# Changing a minibinder against the ribonuclease P protein component

The target is the ribonuclease P protein component from Alphaproteobacteria: MSRMEVLKKRNEFKLASGGKKFVTPSFIFLEHNLEDKMHSSPKIGYTASKKIGTSVLRNKAKRRMRSVVSDVFINYAKQDTNYVMIARKAILDYPYESLKSDLESLCKKI

The starting minibinder: MSEEVEKRAEEFVKEVKKNPKFKKHDRYVEDAAEDLLDDHLKHGKLEPVEVFEKLDSLKKKLSKAKTNEEIDQVFANFFFEEEKDDIQ

Structure prediction before any mutation:
């Protein structure tokens, strides 16, 4: 079983737009702390910029984001928090180790 | 028309990069200008005046930022606004 629950509902993505925002060269990251502290598991949603191109390329971008979340972010995710990760066009050819490093650096600010 | 938009985007990058305060953000300055230019040239989303307004607004926000963290936040907000209508 994945340790991170996945956001699936459009309104949950929209609510995250009011949260904290971070940028790296390859992705944008949203953090939305939930008001009701129900001790719920963290959730993360993945989406891709239109600038990436076709659905095949956008799905590749999402797979890369899921991989780096599994490798890095799962250890930093907080209860009662929804996250959204938005691929930017550079992610398709961004070195994986740089993607990991950028996310690790971002985690120190969360 | 598109020449003027390209020239204004190049001037924005040159002007912002003159200030050493933004040295760590060179790639974001270039990316922001490129994104707005693409919105006009490739996607037809923005008219030239809208590109100019967005470049001016970004420049003003950058000038008010005092720390690298504030500059980071200016760019994070900018890139999110560029992508929000494409969130699936």
């Amino acid at each position: 079983m994945s340790r991170m629950e996945v956001l699936k509902k459009r309104n949950e993505f929209k609510l995250a737009s009011g949260g904290k925002k971070f940028v790296t060269p390859s992705f944008i990251f949203l953090e939305h702390n939930l008001e009701d502290k129900m001790h719920s598991s963290p959730k993360i949603g993945y989406t891709a910029s239109k600038k990436i191109g076709t659905s095949v390329l956008r799905n590749k971008a999402k797979r890369r984001m899921r991989s780096v979340v599994s490798d890095v972010f799962i250890n930093y995710a907080k209860q009662d928090t929804n996250y959204v990760m938005i691929a930017r066009k550079a992610i398709l050819d961004y070195p994986y180790e740089s993607l990991k490093s950028d996310l690790e650096s971002l985690c120190k600010k969360i | 028309m598109s020449e003027e938009v390209e020239k204004r985007a190049e001037e924005f990058v040159k002007e912002v990069k003159k200030n050493p305060k933004f040295k760590k953000h060179d790639r974001y300055v270039e990316d922001a200008a490129e994104d707005l230019l693409d919105d006009h040239l490739k996607h037809g989303k923005l008219e030239p005046v809208e590109v100019f307004e967005k470049l001016d607004s970004l420049k003003k926000k950058l000038s008010k930022a005092k720390t690298n963290e504030e500059i980071d936040q200016v760019f994070a907000n900018f890139f999110f606004e560029e992508e929000k209508d494409d969130i699936q």

Every structure and every effect on binding described here is a computed prediction, not a measurement.

## F79->L

Binder F79, in helix 4, rests against target I28 and R88. Swapping it for leucine is predicted to be very harmful, so the starting design remains the parent. The mutant cannot be placed reliably on the target. Leucine is still hydrophobic, which suggests that the site needs the size or flat face of the ring.

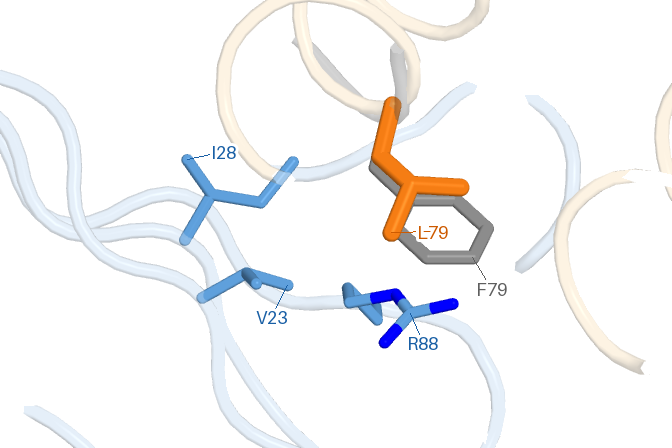
F79->L beside target V23, I28 and R88, with the old side chain gray, the new one orange and target residues blue. Only one of the repeated predictions is pictured each time, with dashes for its possible hydrogen bonds; the text counts only contacts that most of the models share.

## E34->R + E83->D

In helix 2, binder E34 forms a salt bridge with target K89, while E83 in helix 4 touches target I28 and hydrogen-bonds to S49. Together the changes are expected to reduce affinity, and both are dropped. No dependable bound arrangement emerges. Arginine may repel K89, and the shorter aspartate may fall short of its partners, but the effects cannot be separated.

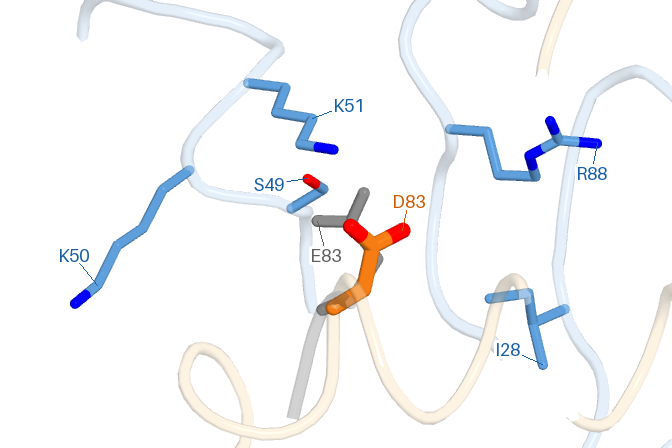
E83->D among target I28, S49, K50, K51 and R88.

## Y28->Q

Binder Y28, in helix 2, lies across target V23, T24 and P25 and hydrogen-bonds to the V23 backbone. Glutamine is expected to reduce affinity sharply, and the parent stands. The mutant's position on the target is uncertain. Glutamine can also make hydrogen bonds, but probably cannot replace the ring's broad packing surface.

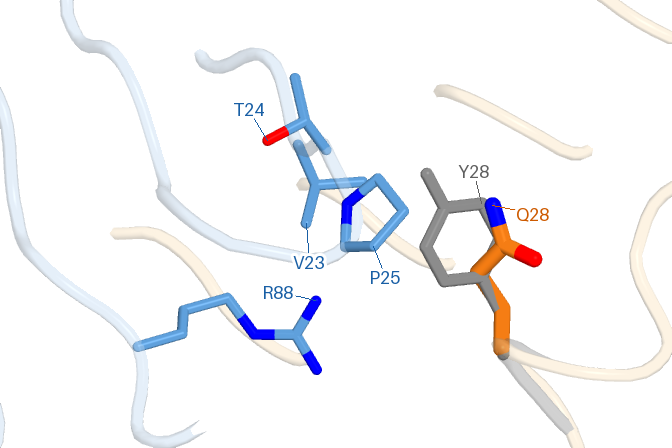
Y28->Q laid onto the parent's pose, with target V23, T24, P25 and R88.

## E10->K + E83->M

Binder E10, in helix 1, has no lasting contact with the target, whereas E83 meets target I28 and S49. This pair is predicted to be helpful, and the mutant becomes the parent.

M83 nestles against target I28, S49, I86 and R88, and binder D86 gains a backbone-to-backbone hydrogen bond with target K50. Binder K10 stays out of the interface. A flexible, nonpolar methionine plausibly suits the isoleucines better than a carboxylate does, although neither change is tested alone.

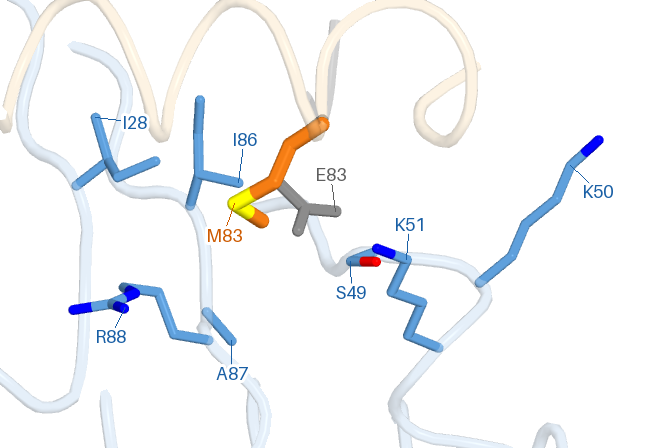
E83->M among target I28, S49, K50, K51, I86, A87 and R88.

## F75->I

Binder F75, in helix 4, only grazes target V23. Isoleucine here is predicted to be harmful and is not kept.

I75 makes fuller contact with V23, but the binder shifts. Its Y28 and D35 gain contacts, while its A76 leaves target F22 and V23 and its F79 leaves target R88. The branched side chain may buy local packing at the cost of how helix 4 sits.

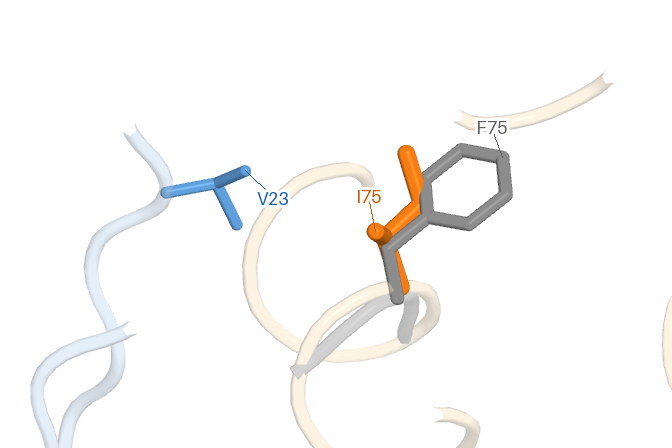
F75->I beside target V23, with the parent laid onto the new pose.

## F80->M

From helix 4, binder F80 presses against target S17, K21, L30 and I86. The methionine change is expected to reduce affinity, so phenylalanine stays.

M80 reaches the same partners, but perhaps fills the space less well than a ring. Among other rearrangements, binder A76 loses target F22, binder I87 loses target I86, and binder K45 approaches the similarly charged target K50.

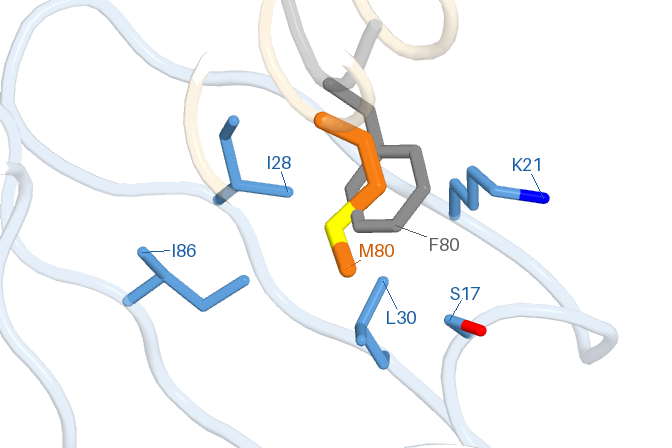
F80->M among target S17, K21, I28, L30 and I86.

## D31->E

Binder D31, in helix 2, forms a salt bridge with target R88. Lengthening it to glutamate is predicted to be harmful, and the parent is retained. The bridge survives, while binder D86 rearranges its hydrogen bonds around target S49 and K50. These contacts do not clearly explain the loss, though a more flexible side chain may cost more to hold in place.

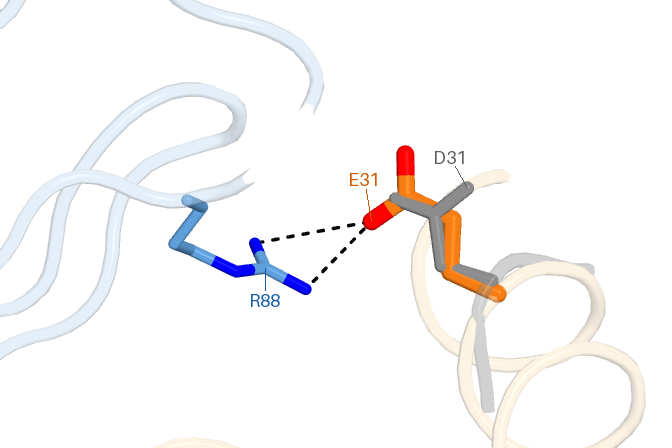
D31->E beside target R88.

## A76->Y

Binder A76, in helix 4, sits against target K21, F22 and V23. Tyrosine is expected to reduce affinity greatly and is discarded. The mutant finds no convincing placement. Alanine probably lets the helix lie close to this target strand, leaving too little room for a ring.

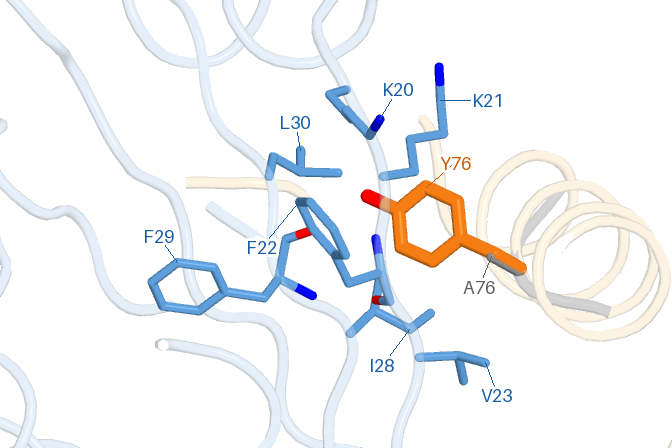
A76->Y laid onto the parent's pose, with target residues including K21, F22, V23 and I28.

## F75->Y

This change adds a hydroxyl to binder F75, the ring that brushes target V23. It is predicted to be harmless but offers no gain, so the parent is unchanged. Y75 touches V23 just as lightly, and binder D86 picks up contact with target S49. Set beside the isoleucine mutant, this suggests that aromatic shape matters more here than close contact with V23.

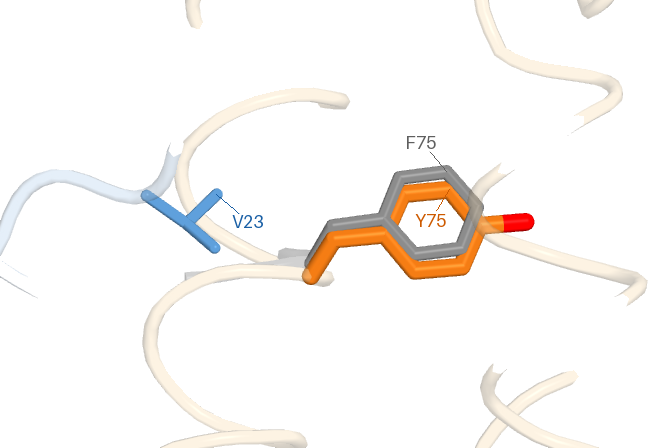
F75->Y beside target V23.

## H43->Y

In helix 2, binder H43 leans on target K51. Tyrosine is expected to enhance affinity, and this mutant is the new parent. Y43 keeps the K51 contact, and binder D86 now rests against target S49. The larger ring may cover more of the lysine's hydrocarbon stem or interact favorably with its charge.

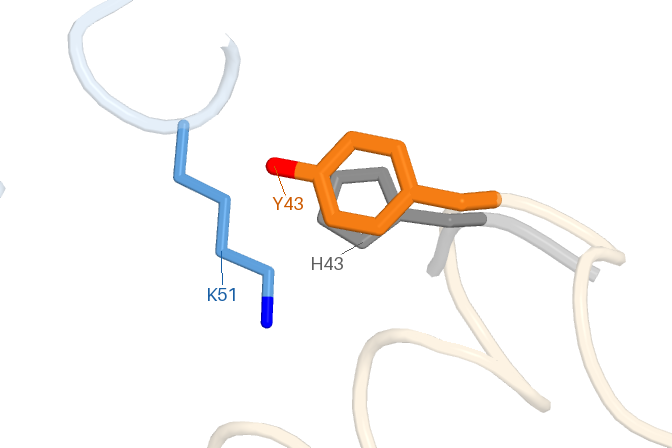
H43->Y beside target K51.

## E82->L

Binder E82, in helix 4, makes only glancing contact with target K51. Leucine is predicted to be helpful and is carried forward into the parent.

L82 has no persistent target contact. Elsewhere, binder I87 gains target S49 and binder F79 loses target I28, which leaves the benefit without a clear explanation. Leucine might steady the helix by easing repulsion in an acidic stretch.

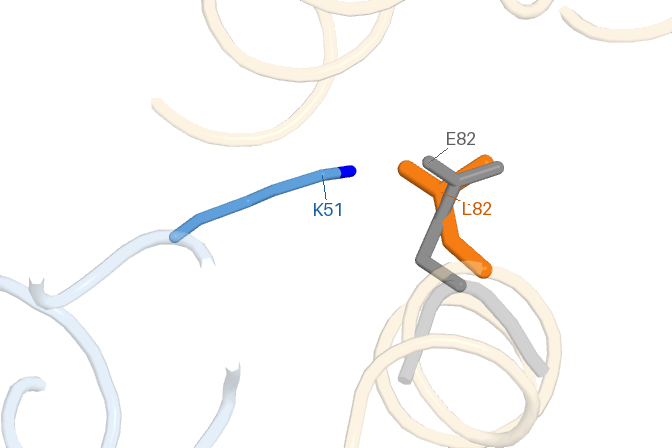
E82->L beside target K51.

## E6->L + S63->K

Neither binder E6 in helix 1 nor S63 in helix 3 makes regular contact with the target. Affinity is expected to stay about the same, and the pair is not adopted. The new residues also remain outside the interface, which probably explains the neutral result.

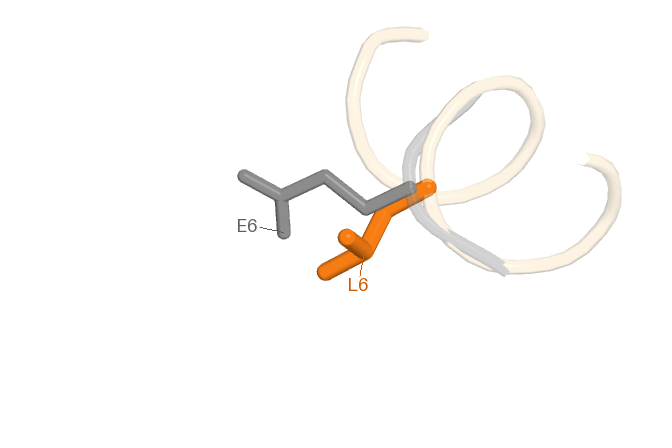
E6->L, with no target residue near enough to draw.

## D35->E

Binder D35, in helix 2, pairs with the positive charge of target K89. Glutamate is predicted to be harmless, without displacing the parent. E35 forms its salt bridge with target R88 instead, apparently an even trade between neighboring basic residues.

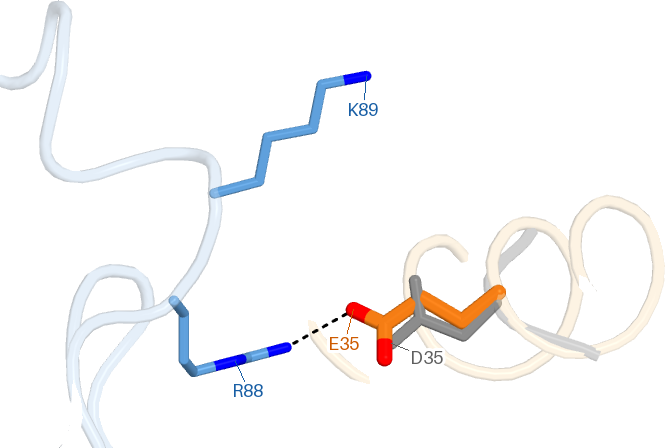
D35->E beside target R88 and K89.

## A76->M + F79->W

In the current parent, A76 touches target K21, F22 and V23, and F79 touches target V23 and R88. Enlarging both is predicted to be severely harmful, and neither change is kept. No trustworthy bound structure results. Crowding is a likely cause, consistent with A76->Y, but either change or both could be responsible.

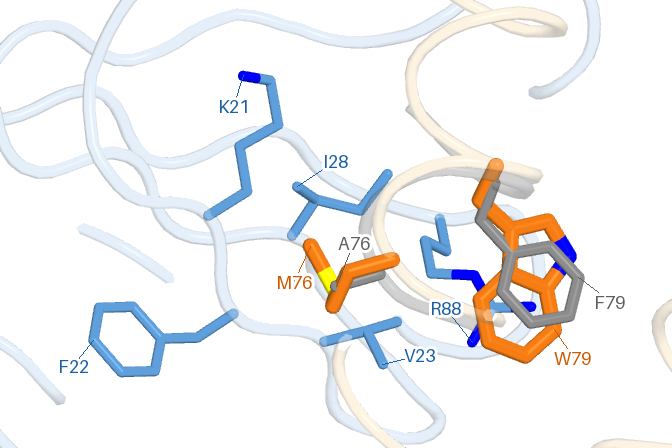
A76->M + F79->W laid onto the parent's pose, with target K21, F22, V23, I28 and R88.

## F22->Y

The binder's own F22 lies in a loop and has no sustained contact with the target. Tyrosine is expected to leave affinity essentially unchanged, so the parent stays. Y22 finds no steady target partner either, and its hydroxyl presumably has little to contribute.

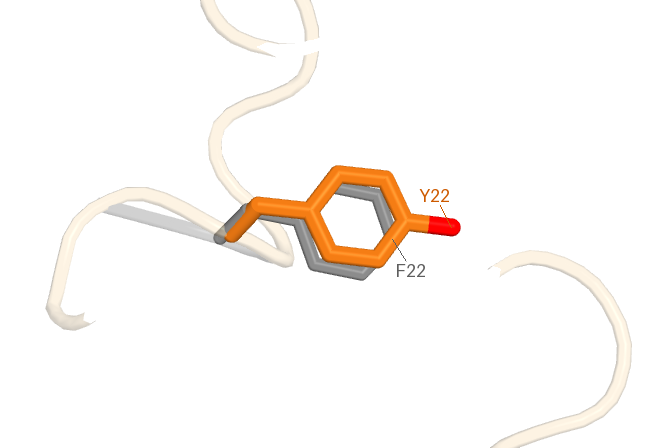
Binder F22->Y, with no target residue close enough to show.

## F80->I + Q88->N

Binder F80 now contacts target S17, K21, I28, L30 and I86, while Q88, at the binder's tail, skims target T47. The combination is expected to reduce affinity substantially and is set aside.

I80 retains only target K21 and I28. Binder N88 gains a hydrogen bond from its backbone to target T47, and binder N77 engages target K21. However, binder D72 loses its salt bridge with target K109, and binder A76 parts from target F22 and V23. An underfilled site at position 80 would agree with F80->M, though a role for Q88->N cannot be excluded.

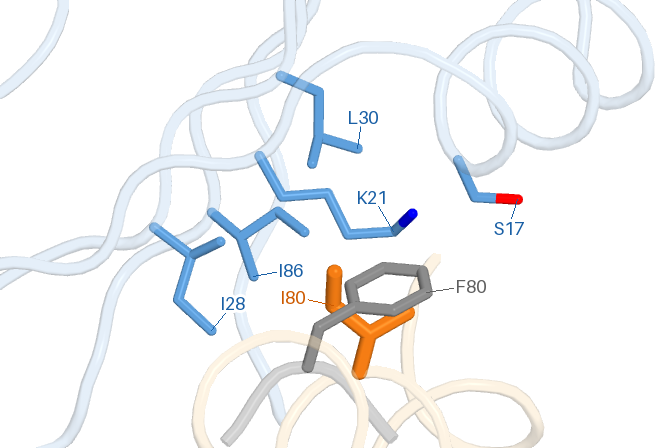
F80->I among target S17, K21, I28, L30 and I86.

## The resulting design: E10->K + H43->Y + E82->L + E83->M

The best design is the parent established by E82->L: MSEEVEKRAKEFVKEVKKNPKFKKHDRYVEDAAEDLLDDHLKYGKLEPVEVFEKLDSLKKKLSKAKTNEEIDQVFANFFFELMKDDIQ

Its interface is modelled with confidence, and its changes together are expected to enhance affinity greatly over the start.

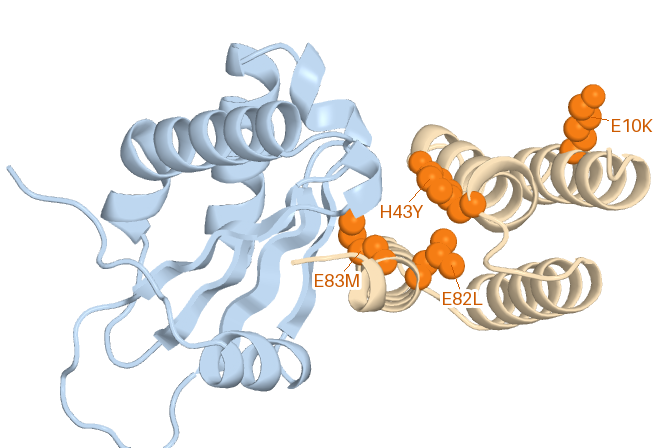
The final complex, with the target pale blue, the binder pale orange and side chains that differ from the start as orange spheres.

## What this target wants from a binder

The predictions favor closely fitted packing against the target's strands. On the binder, that means tyrosine at 28 over target V23 to P25, a small alanine at 76 against target K21 to V23, and phenylalanines at 79 and 80. Methionine at 83 appears to suit target I28 and I86, though its benefit is seen only alongside E10->K.

Around this core, the favored design offers acidic side chains to basic ones: binder D31 to target R88, D35 and D38 to target K89, D39 and D86 to target K51, and D72 to target K109. Binder position 31 prefers aspartate to glutamate, while 35 accepts either. The predictions also favor tyrosine at 43 against target K51, an aromatic ring at 75, and leucine at 82 despite its lack of steady contact.

They argue against adding bulk at binder position 76, and against trading the rings at 28, 75, 79 or 80 for nonaromatic side chains like those tried here, even hydrophobic ones.